# Sequence changes in a minibinder against coenzyme PQQ synthesis protein D

The target was coenzyme PQQ synthesis protein D from Methylacidimicrobium.

Target sequence: MDIAKRERLERAGEAVSTEIDGAIVILQTEDGIYYQLDGVGRRIWELLEEPASLEALVSALVAEFEVDKNRCLADTEALLGELLERRLVRRVGDFR

Starting binder sequence: SEEEKEKAREELYRKYKKILEKLENGNDPELKELVNDFLKDVVEFYAKYSEPEYKKSPFGGIFGEAKGDKELAKFTAELFKALEKQ

Computed backbone of the complex, before any changes:
């Protein structure tokens, strides 16, 4: 994975979302593909309402869900990689 | 059927125009909810007329993906942009 722990990520401007039946639904408006997140993935998306780093997301999730930090780090990094690949999330400052 | 799909798209287009017109008038307290409801309607359209692929999230949730209609996606993007200008 190529996500540094302190690198801040943010929702892509082309991704819009709303809550449906306890899940977050995200529409990528450039390609017209929609995605659905629930559980902890939903929570990660909520936390990204403001830019956040992998480290900050993991710290918040460990505090909220009482999960193993190393497991949480690996799972959060994997999800963020999926979100980056699909252009739902972008790196803050990559394009300065 | 294709006829049912096209009728549903036309209904979404009419709804999009109605919401856009209200956003141009600027003062409806329901505008944010109307735009979010439109996104929900578009998602339901995709669910009914597309075949989503679902993958398990790393945390055991659902990470599903379905291809949709680029025109409906553009309408949705325009509504959210107009809402931000409020």

All structures and outcomes here were predicted rather than measured, and real binding may differ.

## N36H and G61L

Together, N36H and G61L were predicted to weaken binding greatly. His36, in the binder's second helix, only grazed target Thr18, while Leu61, in its second strand, reached target Val40 and Asp75. Binder Leu39 lost contact with target Ser17, Thr18 and Leu27, suggesting that the added bulk shifted the binder. The starting design remained the incumbent.

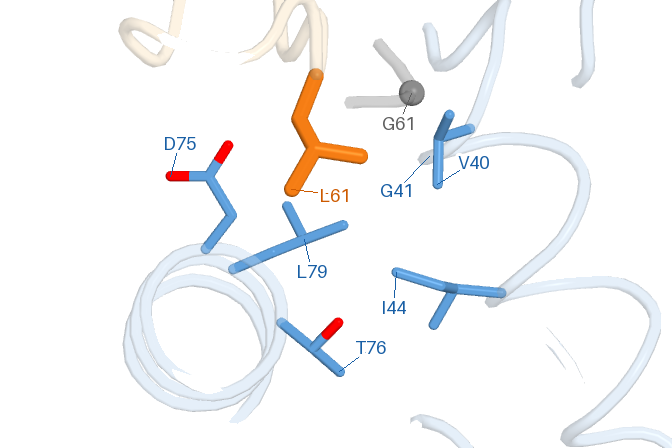
G61L near target Val40 and Asp75, with the old binder overlaid on the new pose, the old residue gray, the new orange and target residues blue. Here and below, any dashes link polar atoms that lie close in one sampled model; some don't hold up in repeat predictions, and the text doesn't count them.

## N36Q, K70Q and F80I

The variant with N36Q, K70Q and F80I had weaker predicted binding. Gln36 stayed marginal, and in the binder's third helix Gln70 moved against target Asp31 while Ile80 kept the contact with target Val16. Binder Val43 lost target Tyr34, but no single change could be blamed.

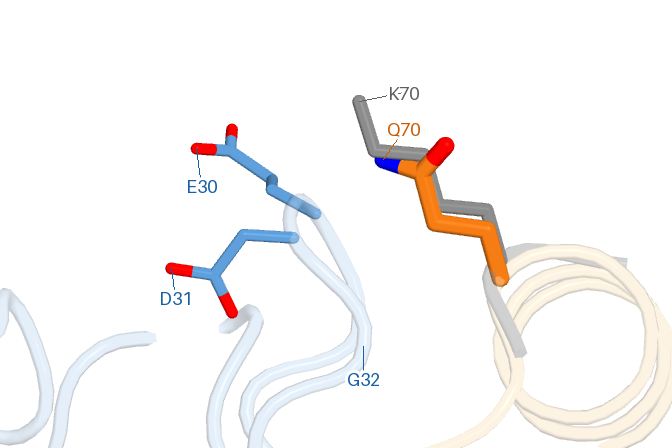
K70Q beside target Glu30, Asp31 and Gly32.

## L39E and F59L

Combining L39E with F59L was predicted to weaken binding sharply. Binder Leu39 had covered target Val16, Ser17, Thr18 and Leu27, whereas glutamate retained only Thr18. A charge probably suited this largely nonpolar strand surface poorly. In a binder loop, the smaller Leu59 kept target Val40, Ile44 and Asp75 but lost Cys72 and Thr76.

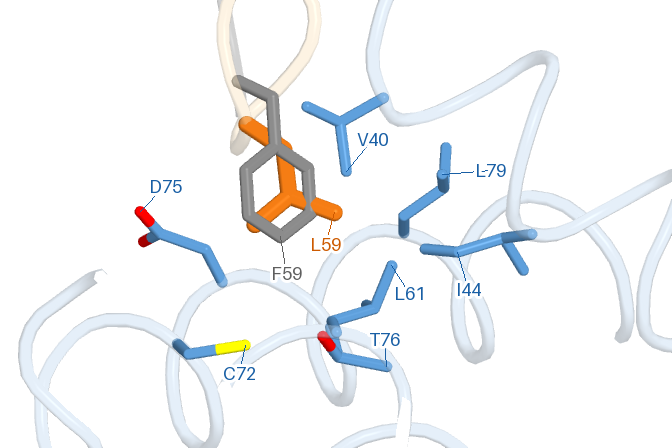
F59L among target Val40, Ile44, Cys72, Asp75 and Thr76.

## K70E

K70E alone weakened predicted binding substantially. Binder Lys70 had only brushed target Asp31, and glutamate made no stable contact. The reversed charge may have been repelled by the target's acidic Glu30 and Asp31. Binder Leu39 also lost target Ser17 and Leu27.

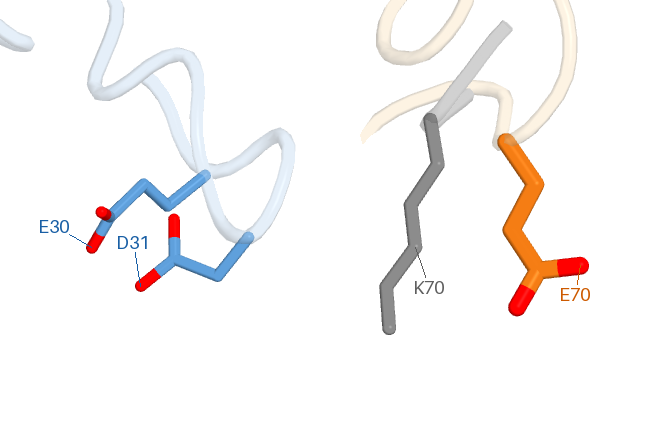
K70E near target Glu30 and Asp31.

## Y13K

Y13K left predicted binding essentially unchanged. Neither side chain at this site in the binder's first helix made steady contact with the target. Binder Ile62 gained packing against target Asp38 without evident benefit, and the starting design was retained.

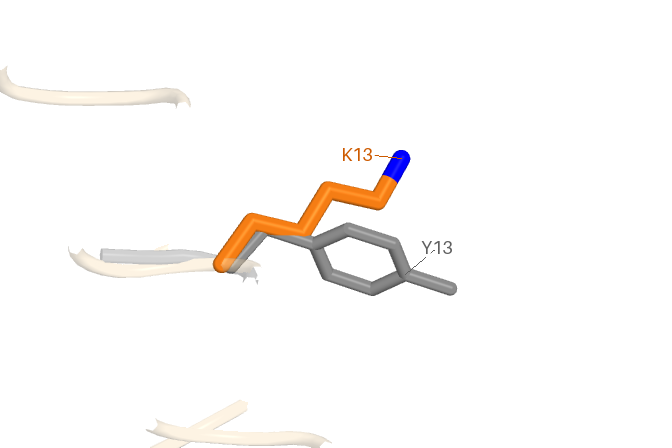
Y13K, with no target residue close enough to be drawn.

## Y46M and G64I

The pair Y46M and G64I was predicted to strengthen binding. In the second helix, flexible Met46 preserved tyrosine's contacts with target Leu27 and Tyr34. In the second strand, Ile64 kept the backbone hydrogen bond to target Gln36 and added packing against it, while binder Ile62 settled against target Asp38. Either change could have supplied the gain, and both entered the incumbent.

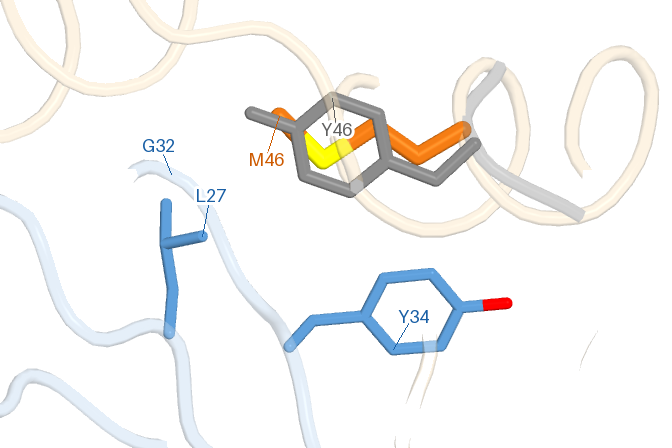
Y46M beside target Leu27 and Tyr34.

## A47M

Adding A47M strengthened predicted binding. Alanine at this second-helix position had scarcely reached target Tyr34, whereas methionine lay against it. The longer nonpolar side chain probably covered the aromatic ring better, outweighing the contacts lost between binder Val43 and target Tyr34 and between binder Phe63 and target Tyr35. This variant became the incumbent.

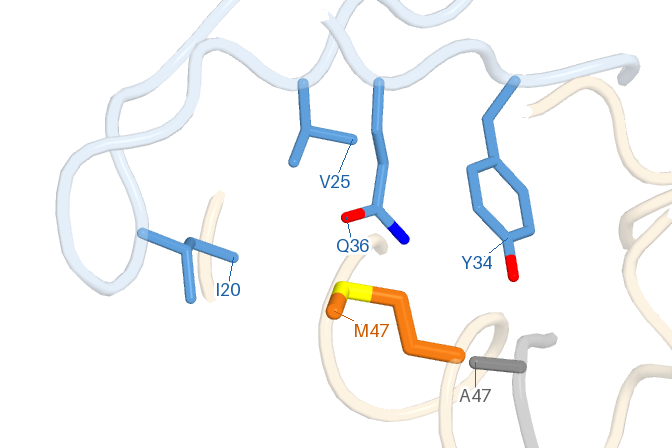
A47M near target Ile20, Val25, Tyr34 and Gln36.

## A77T

A77T was predicted to weaken binding markedly. Alanine in the third helix had rested against target Thr29, and threonine formed a hydrogen bond to it instead. Binder Phe63 also lost contact with target Glu82. The new bond may not have repaid the cost of a branched side chain in a close-fitting helical position.

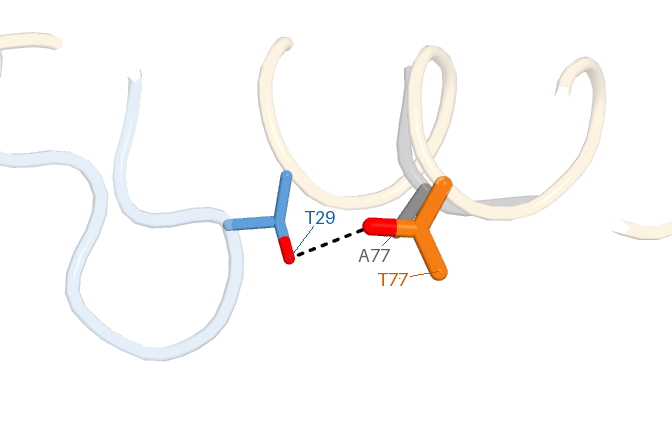
A77T beside target Thr29.

## V42M and S50V

With V42M and S50V, predicted binding was far weaker. Binder Val42, in the second helix, had lightly touched target Leu27, and loop residue Ser50 had hydrogen-bonded to target Tyr34. A valine side chain cannot form that bond, but the variant could not be placed reliably on the target, so its contacts offered no explanation.

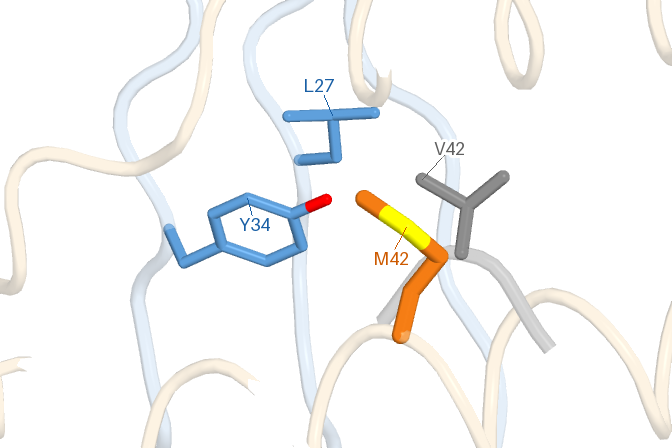
V42M with target Leu27 and Tyr34.

## E65F, G68A and E78A

E65F, G68A and E78A together were expected to weaken binding greatly. In the second strand, Phe65 contacted target Tyr34 and Tyr35 but gave up glutamate's salt bridge to target Arg86. Loop residue Ala68 lost glycine's backbone hydrogen bond to target Gly32, perhaps because alanine permits fewer backbone conformations. Binder position 78 stayed off the interface, while Leu39 lost much of its packing.

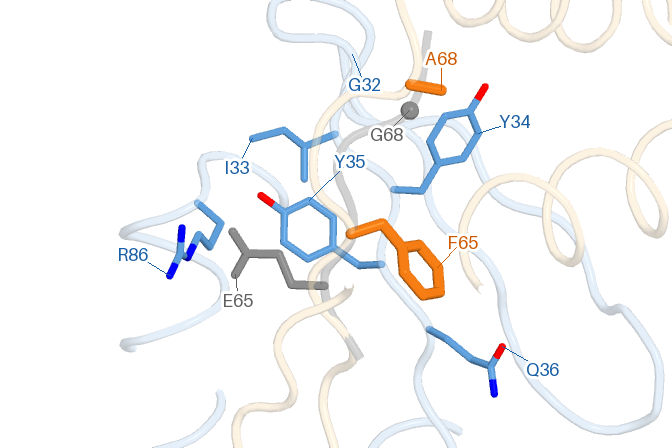
E65F and G68A with target Gly32, Tyr34, Tyr35 and Arg86.

## V43L, I64G and T76V

The combination of V43L, I64G and T76V was predicted to strengthen binding. In the second helix, Val43 had touched target Ile20 and Val25, whereas the longer leucine spanned Val25, Leu27 and Tyr34. In the third helix, Val76 met target Leu27 with a methyl in place of threonine's hydroxyl. The restored Gly64 lost its packing on target Gln36 but kept the backbone bond.

Binder Met47 also reached target Val25, binder Tyr54 hydrogen-bonded to target Gln36, and binder Lys55 formed a salt bridge with target Glu82. Better nonpolar coverage plausibly helped, although no change was isolated. This variant became the incumbent.

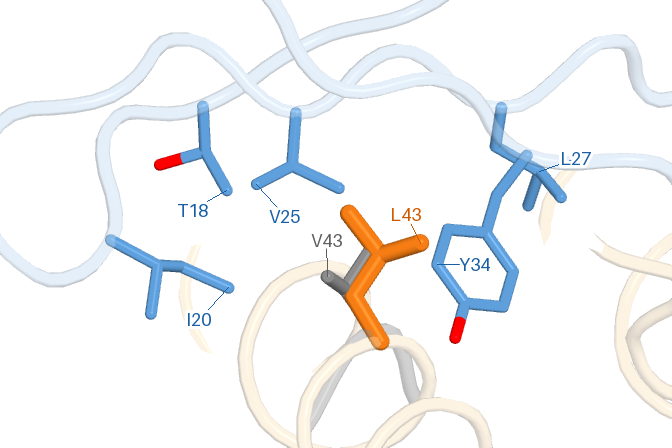
V43L among target Ile20, Val25, Leu27 and Tyr34.

## K55Q, A66W and A77R

Introducing K55Q, A66W and A77R weakened predicted binding. Gln55, in the first strand, removed a like charge near target Arg86 but also the salt bridge to Glu82. Second-strand Trp66 added packing on target Gln36, while binder Tyr54 lost its hydrogen bond there, possibly through crowding. Binder Arg77 still touched target Thr29. The lost polar interactions may have outweighed the extra packing.

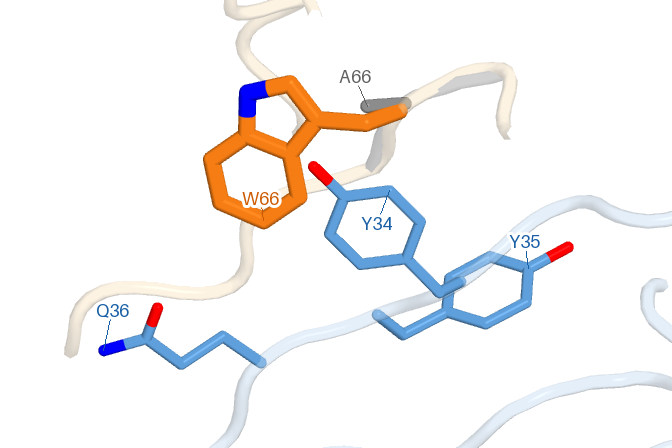
A66W beside target Tyr34, Tyr35 and Gln36.

## G68Y and A73S

G68Y with A73S was predicted to weaken binding severely. Binder Tyr68 lay across target Asp31, Gly32 and Ile33 but lacked the backbone bond to Gly32. Third-helix Ser73 exchanged packing on target Leu27 and Thr29 for a hydrogen bond to the Thr29 backbone. Binder Met47 and Ser50 also lost interactions, suggesting that the disturbance spread along the interface.

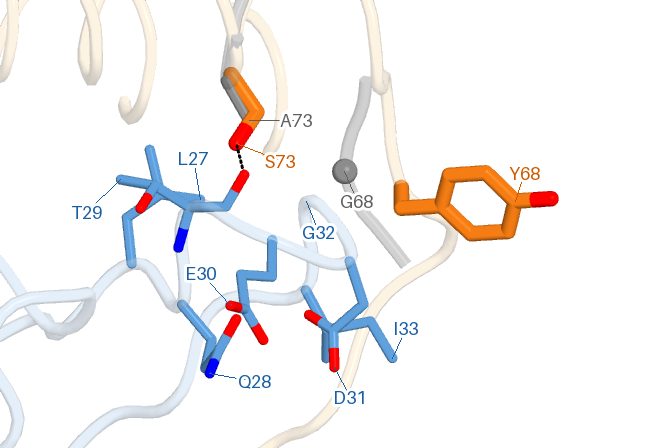
A73S and G68Y with target Leu27, Thr29, Asp31, Gly32 and Ile33.

## I62P, K70P and F80P

The changes I62P, K70P and F80P made modelled binding much weaker. Second-strand Pro62 still touched target Asp38 but lost the backbone hydrogen bond to it. Binder Pro70 and Pro80 lost target Asp31 and Val16, respectively. Proline lacks an amide hydrogen and restricts the backbone, so it probably disturbed both strand and helix.

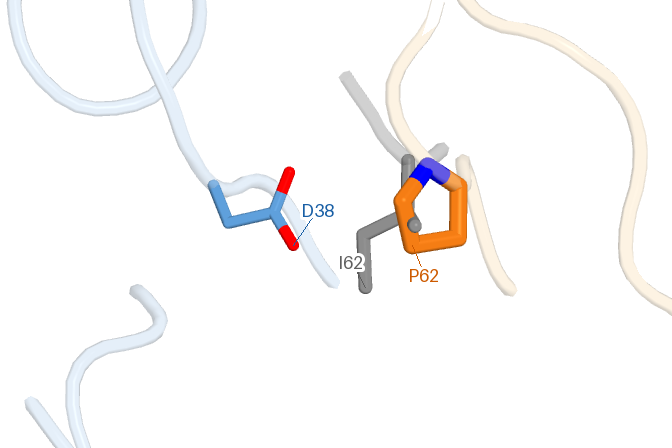
I62P beside target Asp38.

## M47L and F59I

M47L and F59I had little net effect on predicted binding, and the incumbent stood. Binder Leu47 kept target Ile20 and Tyr34 but lost Val25. Binder Ile59 kept target Val40, Ile44 and Asp75, so an aromatic ring appeared dispensable. Leu59 had kept the same partners earlier, which pointed to L39E as the likelier cause of that variant's decline.

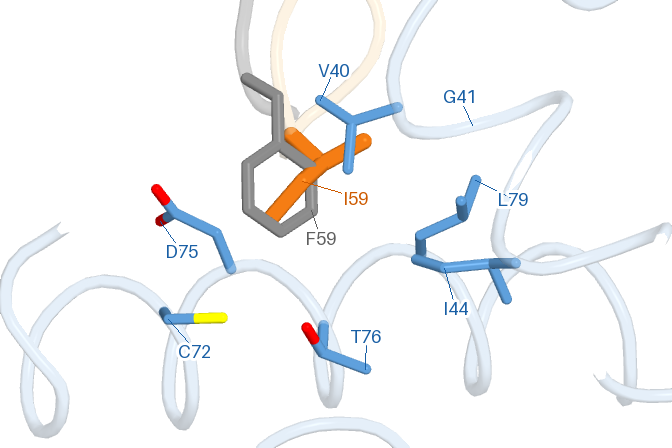
F59I among target Val40, Ile44, Cys72, Asp75 and Thr76.

## L39I, M47A and A77E

Together, L39I, M47A and A77E were predicted to weaken binding considerably. Binder Ile39 retained only target Val16, and Ala47 only target Tyr34, thinning the nonpolar cover over the target's strands. Binder Glu77 merely skimmed target Thr29 and Glu30, where like charges may have added a penalty.

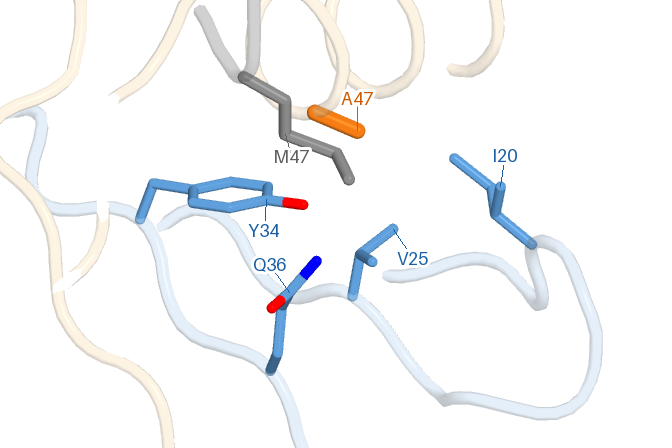
M47A near target Ile20, Val25 and Tyr34.

## A66V and V76A

For A66V with V76A, the prediction was much weaker binding. Binder Val66 preserved both the backbone bond and the packing with target Tyr34, while the shorter Ala76 hardly reached target Leu27. Reduced cover of Leu27 was a plausible cause, but new backbone bonds from binder Ile62 and Phe63 suggested that the strand had also shifted.

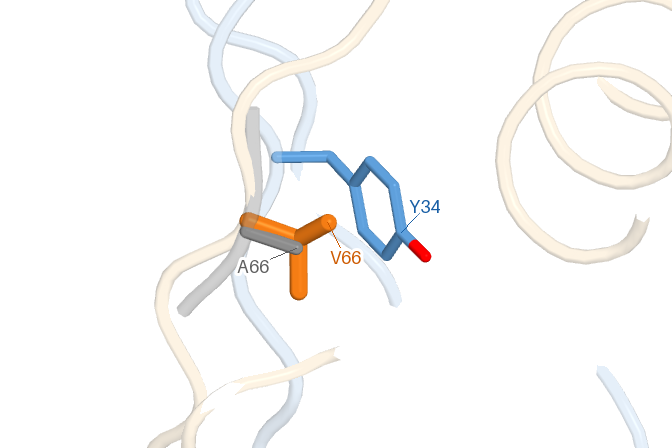
A66V beside target Tyr34.

## R9K and K67E

R9K and K67E left expected binding about the same and were not kept. First-helix position 9 remained off the interface. Second-strand Glu67, like lysine, only grazed target Gly32 and Tyr34, and now also Ile33. Contacts around binder Ile62 rearranged, with gains and losses apparently balancing.

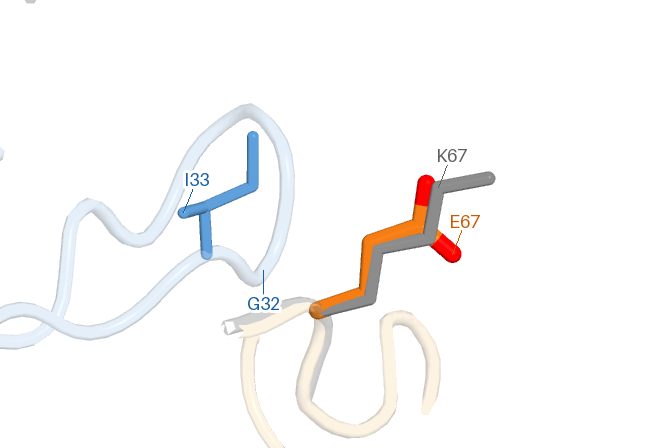
K67E near target Gly32 and Ile33.

## I62F

I62F was predicted to make no appreciable difference to binding. Binder Phe62 kept the packing and backbone hydrogen bond with target Asp38 and added contact with Gln36. Extra side-chain bulk seemed to offer little here, and the incumbent was retained.

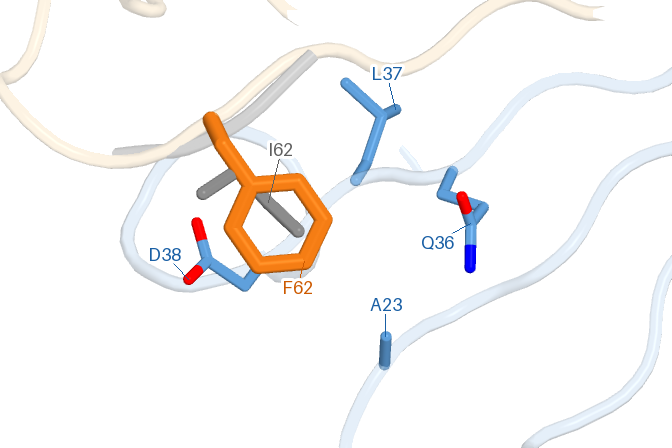
I62F with target Gln36, Leu37 and Asp38.

## The design with V43L, Y46M, A47M and T76V

The best design carried V43L, Y46M, A47M and T76V, with position 64 returned to glycine. It was predicted to bind far more strongly than the starting design, and its interface was modelled with confidence.

Final binder sequence: SEEEKEKAREELYRKYKKILEKLENGNDPELKELVNDFLKDVLEFMMKYSEPEYKKSPFGGIFGEAKGDKELAKFVAELFKALEKQ

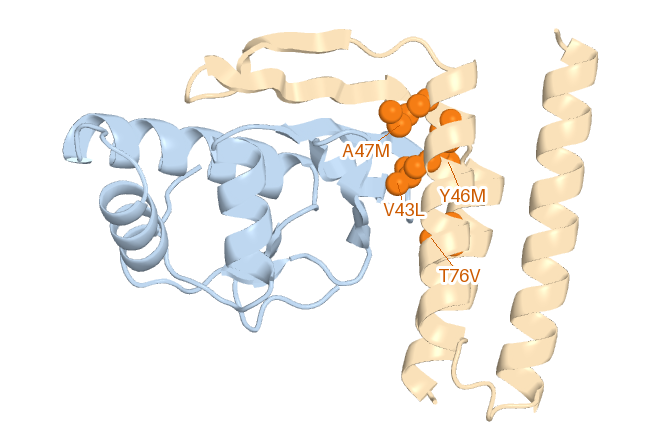
The final complex, with the target pale blue, the binder pale orange and side chains that differ from the start as orange spheres.

## What the predictions favored

The predictions favored nonpolar cover over target Val16, Ile20, Val25, Leu27 and Tyr34. Binder Leu39, Leu43, Met46, Met47, Val76 and Phe80 supplied it, with methionine over alanine at 47 the only individually isolated gain. A sizable hydrophobic residue at binder position 59 suited the target's helical surface around Val40 and Ile44.

The favored designs also kept backbone hydrogen bonds from binder positions 62, 64, 66 and 68 to target Asp38, Gln36, Tyr34 and Gly32, respectively. Small binder residues, Gly68, Ala73 and Ala77, fitted against the target loop from Thr29 to Gly32. In the best design, binder Lys55 and Glu65 formed salt bridges with target Glu82 and Arg86, and binder Ser50 and Tyr54 hydrogen-bonded to target Tyr34 and Gln36.

The clearest binder changes to avoid were glutamate at 70 and threonine at 77. Evidence from combined changes also argued against replacing Leu39 or Gly68, shrinking Val76, removing the salt bridges, or placing proline in the contacting strand and helix. An added contact often brought no predicted benefit when existing packing or hydrogen bonds were lost alongside it.